# Tuning an antibody against a Weissella ceti bacteriocin immunity protein

The target is a bacteriocin immunity protein from Weissella ceti, or possibly one domain of it. The binder is an antibody Fv.

Target sequence: MKTEDVLTLIQESALGLDTKQYPNLAQIFITFYAEKDKNIQGALARLNYALGQYQWDNQFKGPDFISKIRLSIKQVQNVRHGVGMSAAMLPIWFGH

Starting antibody: VH: EVQLVESGGGLVQPGGSLRLSCATSGFKFKEYNMSWVRQPPGKALEWLGFIIPKSPFETTEYSASVKGRFSISRDNSQSILYLQMNTLRAEDSATYYCARIDDVTFDDAYWGQGTSVTVSS VL: DIVMTQSPSSLAVSAGEKVTMSCKSSQSLYNSKSGKNLLAWYQQKPGQSPKLLIYWASTRYSGVPDRFTGSGSGTDFTLTINGVQAEDLAVYYCKQDFSAWTFGGGTKLELK

This is the structural model for those sequences.
């Protein structure tokens, strides 16, 4: 899966989102779009982390696209790094 | 009646690999989150990870202690949950339980009886 | 990871007595979205698999006798057994559901 395919999935998911029902997901997407043009791979990693935190907060309930986006980001970043997501991304998130 | 039966445990050398199975019956397996938990002899419970049954793909989460060495998968057609364990160490010796996660509580509510894994030279 | 600390590690009581045991987390388990403290208690009798007793800190799981009471919030939680019975001989574990699940070290209940 290519980075542009992941961006298309994110766009379709964000456009279909009921923001009254899911205001926290809406904010997560807003943050992603504010960051993506500066550093797309960093923005994807932070999106993956934020969606993961959303899933823990909601006991992994919510729209099906969350898991689809997270898996798609892992596939793109595993190809780029040869291994799974590194622990270094977690410290960046907790340091915000 | 909900039933979970673990199998595939045994003696394995350090650095080896082992795959555990959890045969399930009495519920719609593909609709439930499933979990693996272990317990070393005489010690506390340790959660290893879970698998979420979202269609068309599955999401897994792992504890830090096993991430990168263990992987969880499922066969929805046979109603079997798997735990693949690689690069086994002496500290991986334990009874391994599979469990069904309750949809409301998000807790392991139905447990198998466990299968024993011993990692020893 | 969230560290869960249980105390005491063991205790012995006579049947009919009231027992309390403590579980403390390294961070708050309160989820503002659900309004729940994401803490569970498990019972493991000798030679048996664990059983879920309490979820959301204070709600009994189905079939759990009302002598088991969970309480607490934030970082400090208590399991109370009011009128201990012989069948309550077990190790009791707390577990947090707030993030990657972690169990406490357990409290072993013995009868005198």
């Amino acid at each position: 899966m290519k980075t542009e395919d992941v961006l298309t999935l994110i766009q379709e998911s964000a456009l279909g989102l009921d923001t009254k029902q899911y205001p926290n997901l809406a904010q997560i997407f807003i943050t992603f779009y504010a960051e993506k043009d500066k550093n797309i791979q960093g923005a994807l990693a932070r999106l993956n982390y934020a969606l993961g935190q959303y899933q823990w907060d909601n006991q992994f309930k919510g729209p099906d696209f969350i898991s689809k986006i997270r898996l798609s980001i892992k596939q793109v970043q595993n190809v780029r790094h040869g291994v799974g997501m590194s622990a270094a991304m977690l410290p960046i998130w907790f340091g915000h | 009646e909900v039933q979970l039966v673990e199998s595939g445990g045994g003696l394995v050398q350090p650095g080896g690999s082992l795959r555990l199975s959890c045969a399930t019956s009495g519920f719609k397996f593909k609709e439930y989150n499933m979990s693996w938990v272990r317990q070393p002899p005489g010690k506390a419970l340790e959660w290893l990870g879970f698998i979420i049954p979202k269609s068309p793909f599955e999401t897994t989460e792992y504890s830090a202690s096993v991430k990168g060495r263990f992987s969880i998968s499922r066969d929805n057609s046979q109603s079997i949950l798997y735990l693949q364990m690689n690069t086994l160490r002496a500290e991986d010796s334990a009874t391994y339980y599979c469990a069904r996660i309750d949809d409301v509580t998000f807790d392991d509510a139905y447990w198998g009886q466990g299968t024993s894994v011993t990692v020893s030279s | 990871d969230i560290v869960m600390t249980q105390s005491p590690s063991s205790l012995a009581v006579s049947a009919g007595e009231k027992v309390t045991m403590s579980c403390k987390s390294s961070q708050s388990l309160y989820n503002s979205k659900s309004g729940k403290n994401l803490l569970a208690w498990y019972q493991q009798k000798p030679g048996q698999s664990p059983k879920l007793l309490i979820y959301w800190a204070s709600t009994r799981y189905s079939g759990v006798p009302d002598r088991f009471t969970g309480s607490g919030s934030g970082t400090d939680f208590t399991l109370t057994i009011n009128g201990v019975q012989a069948e309550d001989l077990a190790v009791y574990y707390c577990k947090q559901d707030f993030s990657a699940w972690t169990f406490g070290g357990g409290t072993k209940l013995e009868l005198k």

The site is mostly helical. It includes target residues Gln53 to Asn58, the loop from Gln59 to Lys61, and a helical face carrying Asp64, Ser67, Lys68, Arg70, Leu71 and Lys74.

All structures and outcomes here are model predictions, untested by experiment. Each mutant is compared with the reference, the best design up to that point. Residues are numbered sequentially along each chain, without an antibody numbering scheme.

## The heavy-chain loops and their surroundings

One mutant has arginine in place of heavy-chain Ser55 and alanine in place of light-chain Ser99. The serines only graze target Asp64 and Trp56, respectively. What happens?

Result: Predicted binding is about the same, and neither edit is kept. Both new side chains still only graze the target. The pose shifts: heavy-chain Lys54 gains a hydrogen bond to the target's Gly62 backbone, but heavy-chain Glu61 stops packing on target Trp56, and heavy-chain Lys67 nears the like-charged target Lys74. These changes may cancel.

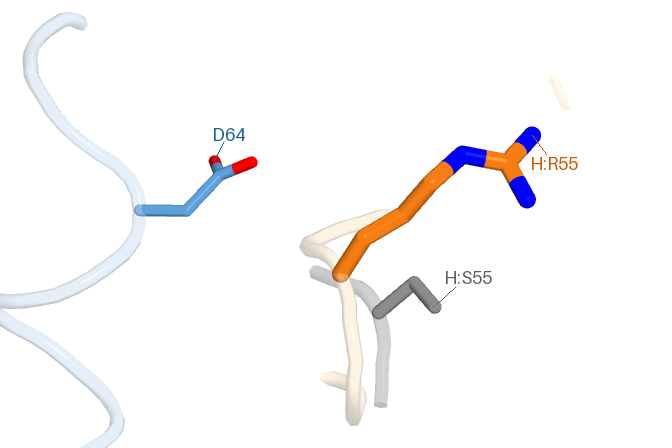
Arginine in place of heavy-chain Ser55 near target Asp64, with the old side chain gray, the new one orange and the target blue. Dashes in these pictures mark polar contacts in a single prediction; the description keeps to bonds found in a majority of the models.

Heavy-chain Phe106, in CDR-H3, packs against target Trp56, Gln59 and Phe60. How does serine fare in its place?

Result: The mutant underperforms badly in silico, and no reliable pose emerges. A small polar side chain probably cannot replace a ring that covers two aromatic target residues.

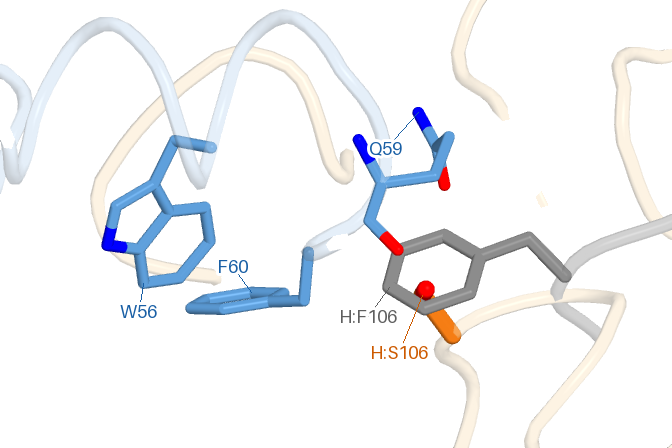
Serine in place of heavy-chain Phe106, with target Trp56, Gln59 and Phe60.

Heavy-chain Pro56, in CDR-H2, has no consistent contact with the target. What does glutamine in its place do?

Result: The edit is predicted to stabilize the complex, and this mutant becomes the reference. The pose shifts, and Gln56 just brushes target Asp64. So faint a contact explains little, though removing proline's backbone constraint may let the loop settle differently.

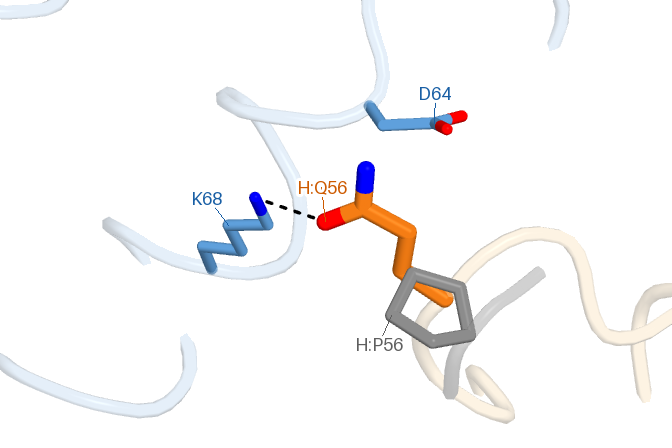
Glutamine in place of heavy-chain Pro56 near target Asp64 and Lys68, with the old binder laid onto the new pose.

Heavy-chain Phe57 now rests on target Lys68, while Phe106 still meets target Trp56, Gln59 and Phe60. What follows from methionine in place of Phe57 together with serine in place of Phe106?

Result: Predicted binding is far weaker, and the antibody cannot be placed with confidence. Serine at 106 caused a similar loss alone, so this mutant says little about methionine.

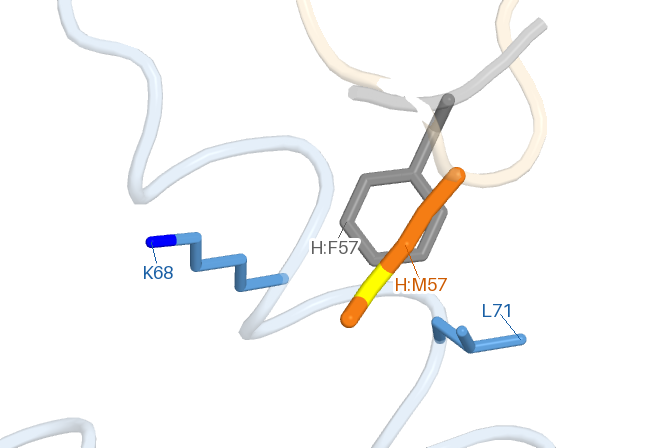
Methionine in place of heavy-chain Phe57, with target Lys68 and Leu71.

What about asparagine in place of heavy-chain Phe106, facing the same three target residues?

Result: This edit is predicted to destabilize the complex severely, again leaving the pose uncertain. An amide is larger than serine's side chain, but seems too polar and still too small for this aromatic patch.

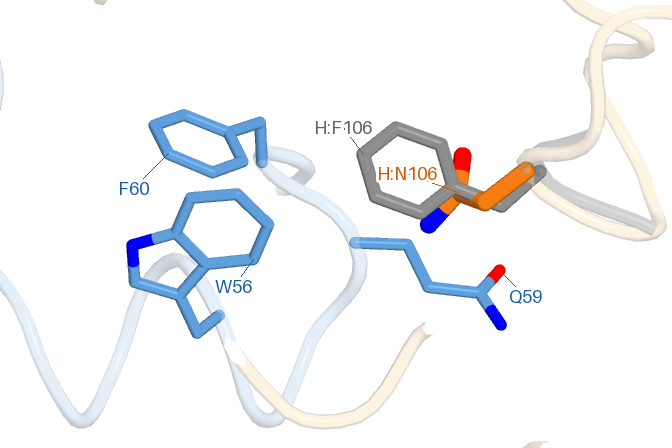
Asparagine in place of heavy-chain Phe106, laid onto the earlier design's pose, with target Trp56, Gln59 and Phe60.

And how does histidine in place of heavy-chain Phe106 fare against that patch?

Result: It also underperforms by a wide margin in silico, with no dependable pose. Histidine is aromatic, but smaller and more polar than phenylalanine. All three replacements suggest that this position needs hydrophobic bulk, so Phe106 stays.

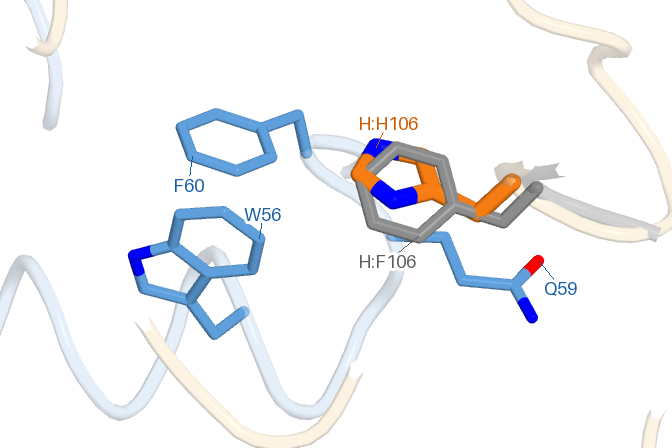
Histidine in place of heavy-chain Phe106, with target Trp56, Gln59 and Phe60.

## Where CDR-H2 and CDR-L3 meet the target

Heavy-chain Phe57 lies against target Lys68, and light-chain Phe98 skims target Trp56. What is the effect of tyrosine in place of Phe57 plus leucine in place of Phe98?

Result: The mutant outperforms the reference in silico, and both edits are carried forward. In a shifted pose, Tyr57 packs on target Ser67 as well as Lys68, while Leu98 still only skims Trp56. Light-chain Lys33 loses a hydrogen bond to target Asn58. A hydroxyl-bearing ring may suit this polar helix face, but neither edit can be credited separately.

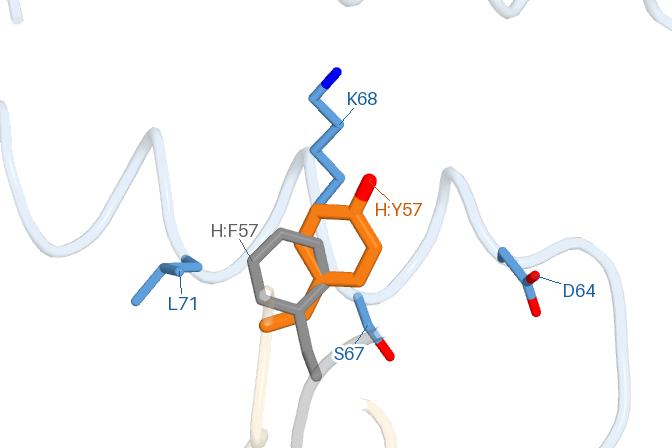
Tyrosine in place of heavy-chain Phe57, with target Asp64, Ser67, Lys68 and Leu71.

Light-chain Ser99, in CDR-L3, has only glancing contact with target Trp56. What changes with phenylalanine in its place?

Result: Predicted binding is essentially unchanged, and the edit is dropped. The ring does pack on target Trp56 and Phe94, so extra packing here is apparently not enough.

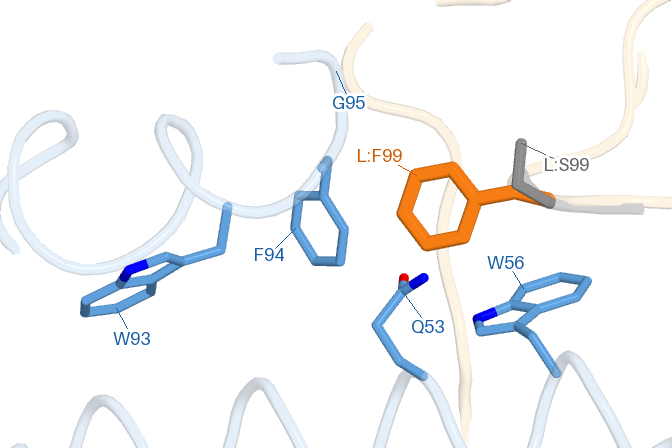
Phenylalanine in place of light-chain Ser99, with target Gln53, Trp56, Trp93, Phe94 and Gly95.

Heavy-chain Ile52, in CDR-H2, packs on target Phe60. Does leucine in its place make a difference?

Result: Predicted binding is stronger, making this the new reference. Leu52 keeps the Phe60 contact. Heavy-chain Gln56 gains a hydrogen bond to the backbone of that same residue, while heavy-chain Thr59 loses one to target Ser67. Leucine is equally large but branches farther from the backbone, which may seat the loop better.

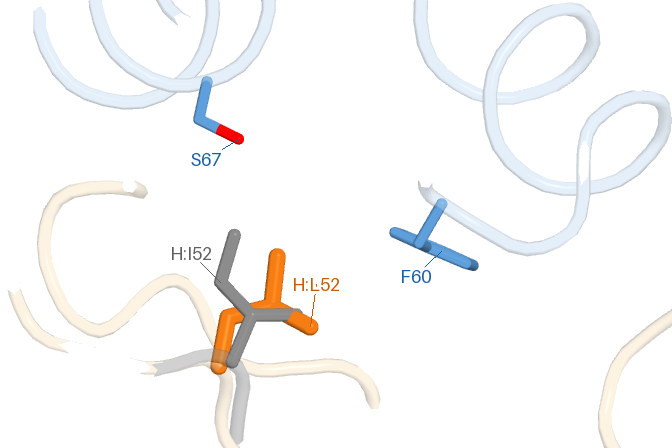
Leucine in place of heavy-chain Ile52, with target Phe60 and Ser67.

Heavy-chain Leu52 sits on target Phe60, and heavy-chain Tyr57 now spans target Asp64, Ser67 and Lys68. What happens with serine in place of Leu52 and phenylalanine in place of Tyr57?

Result: The pair is predicted to destabilize the complex greatly and is discarded. The pose moves, Ser52 makes no lasting contact, and heavy-chain Gln56 loses its bond to the Phe60 backbone. Phe57 retains the tyrosine's packing partners. Lost hydrophobic contact at 52 is therefore the likelier cause, though the edits are not tested apart.

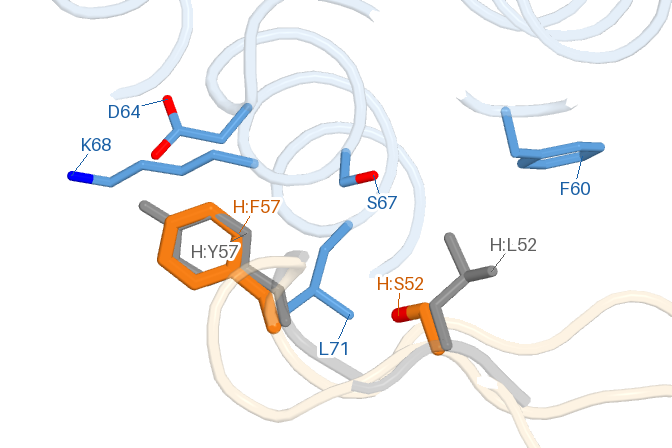
Serine in place of heavy-chain Leu52 and phenylalanine in place of Tyr57, with target Phe60, Asp64, Ser67, Lys68 and Leu71.

## The light chain around target Trp56 and Asp57

Light-chain Asn31, in CDR-L1, hydrogen-bonds to the backbone of target Asp57. How does phenylalanine in its place perform?

Result: Predicted binding is much weaker, so Asn31 stays. Phe31 packs on Asp57 without the hydrogen bond, and its large, rigid ring may fit poorly beside this charged residue.

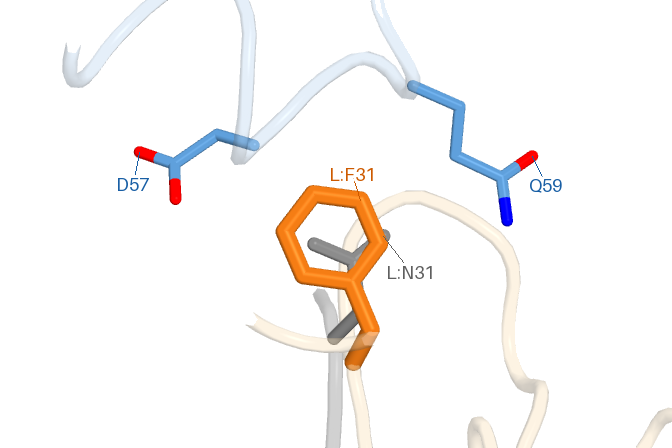
Phenylalanine in place of light-chain Asn31, with target Asp57 and Gln59.

What does isoleucine do in place of light-chain Asn31, the partner of the target's Asp57 backbone?

Result: The mutant is level with the reference in silico and is not adopted. Ile31 also trades the hydrogen bond for packing, and heavy-chain Phe106 loses its packing on target Trp56. However, heavy-chain Val104 and Thr105 gain backbone hydrogen bonds to target Lys61 and Gln59, respectively, and light-chain Leu38 packs on Gln59. These gains may compensate, which suggests that phenylalanine's problem goes beyond the missing bond.

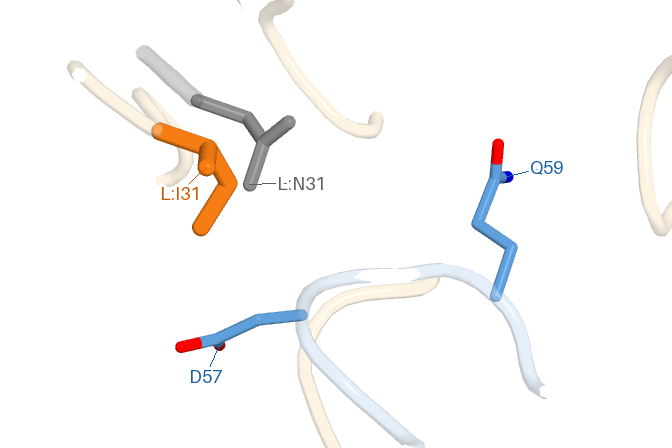
Isoleucine in place of light-chain Asn31, with target Asp57 and Gln59.

Light-chain Ser99 still just grazes target Trp56. What comes of arginine in its place?

Result: This mutant outperforms the reference in silico and replaces it. Arg99 packs on Trp56 and forms a salt bridge with target Asp57, while heavy-chain Thr59 gains packing on target Ser67. Since phenylalanine here added packing without benefit, the charge pairing is the likely advantage.

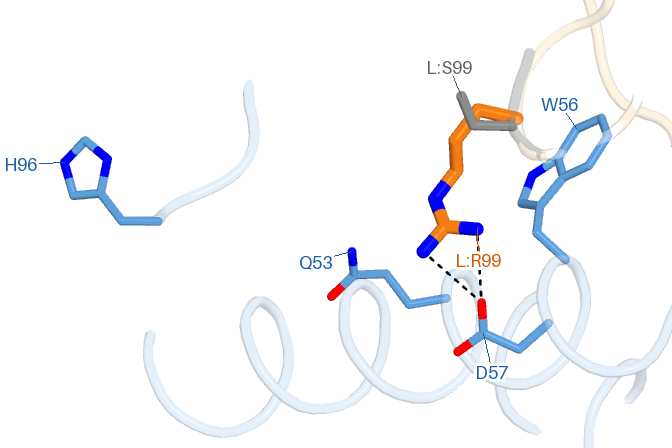
Arginine in place of light-chain Ser99, with target Gln53, Trp56, Asp57 and His96.

## The rim of the interface

Light-chain Ala100 makes slight contact with target Trp56. Does serine in its place matter?

Result: Predicted binding holds steady, and the reference stands. Ser100 is just as marginal, and its hydroxyl appears to find no partner on the target.

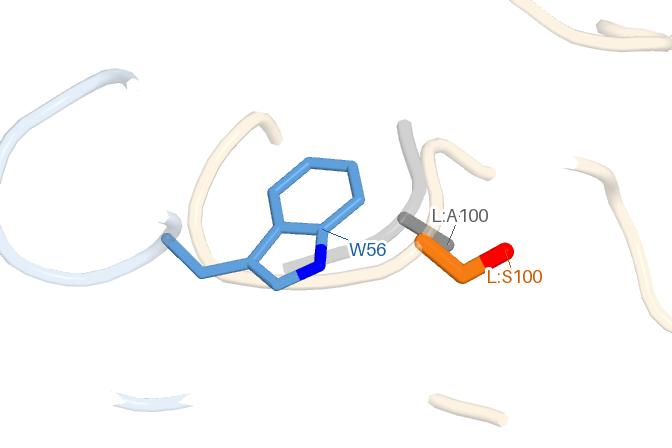
Serine in place of light-chain Ala100, with target Trp56.

Heavy-chain Val104, in CDR-H3, only brushes target Lys61. What is the effect of lysine in place of the valine?

Result: The edit is predicted to leave the complex about as stable and is not kept. Lys104 hardly meets Lys61 either, so the like charges can probably stay apart.

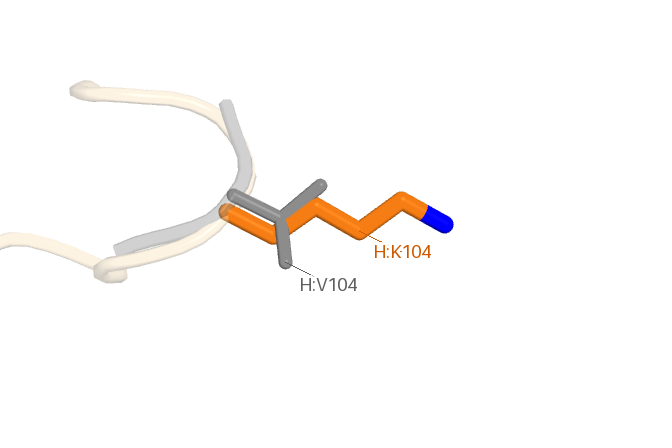
Close-up of lysine in place of heavy-chain Val104, with no target residue near enough to be drawn.

Light-chain Lys33 now lightly touches target Asn24, Tyr54, Asp57 and Asn58, and light-chain Ala100 skims target Trp56. How does a mutant fare with threonine in place of Lys33 and serine in place of Ala100?

Result: It performs about the same in silico, so neither edit is retained. Thr33 grazes only Asp57 and Asn58, and Ser100 still skims Trp56. Lys33 formed a salt bridge with Asp57 in the starting design, but no longer does in the reference, so there is probably little to lose.

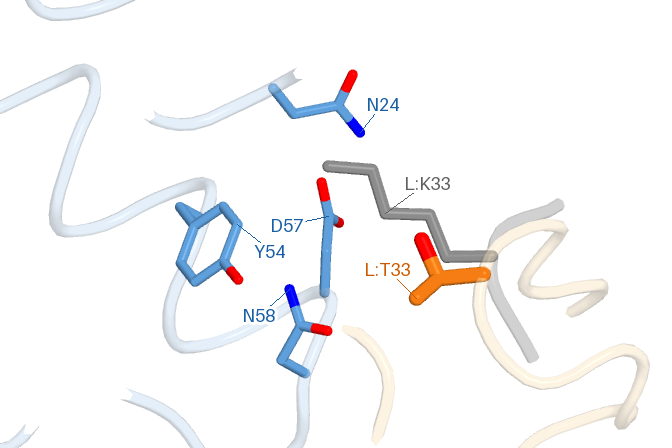
Threonine in place of light-chain Lys33, with target Asn24, Tyr54, Asp57 and Asn58.

## What this target wants from a binder

The best design carries heavy-chain Leu52, Gln56 and Tyr57 with light-chain Leu98 and Arg99. Its predicted binding is far stronger than that of the starting antibody, and its interface is modelled with confidence.

Final antibody: VH: EVQLVESGGGLVQPGGSLRLSCATSGFKFKEYNMSWVRQPPGKALEWLGFILPKSQYETTEYSASVKGRFSISRDNSQSILYLQMNTLRAEDSATYYCARIDDVTFDDAYWGQGTSVTVSS VL: DIVMTQSPSSLAVSAGEKVTMSCKSSQSLYNSKSGKNLLAWYQQKPGQSPKLLIYWASTRYSGVPDRFTGSGSGTDFTLTINGVQAEDLAVYYCKQDLRAWTFGGGTKLELK

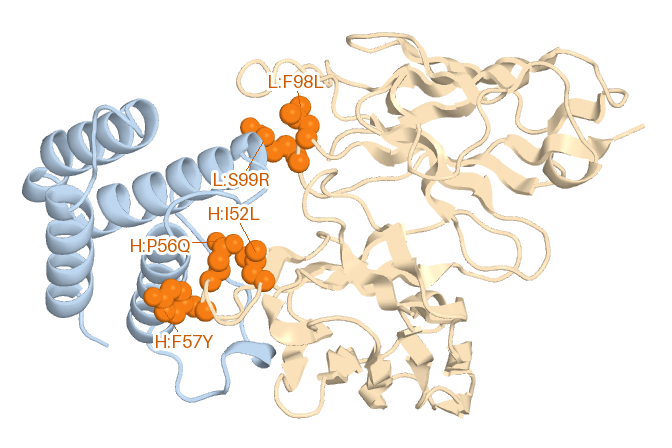
The whole final complex, with the target pale blue, the binder pale orange and side chains that differ from the start as orange spheres.

The predictions favor hydrophobic cover for target Trp56 and Phe60. Heavy-chain Phe106 and Phe50 pack on both, heavy-chain Leu52 on Phe60, and light-chain Trp101 on Trp56. Heavy-chain Glu61, a framework residue, also meets both rings and forms a salt bridge with target Arg70. Positions 50, 61 and 101 are never varied, so their roles rest on contacts alone.

Around this core, the predictions favor polar partners. Light-chain Arg99 offers a long, positive side chain to target Asp57, whose backbone bonds to light-chain Asn31. Heavy-chain Gln56 hydrogen-bonds to target Ser67 and the Phe60 backbone, and heavy-chain Asp103 makes a backbone hydrogen bond with target Lys61. The ring of heavy-chain Tyr57 lies along target Asp64, Ser67 and Lys68.

The predictions argue against smaller polar residues at heavy-chain 106, probably against serine at heavy-chain 52, and against phenylalanine at light-chain 31. The edits tried at the rim, at heavy-chain 55 and 104 and light-chain 33 and 100, offer no computed gain.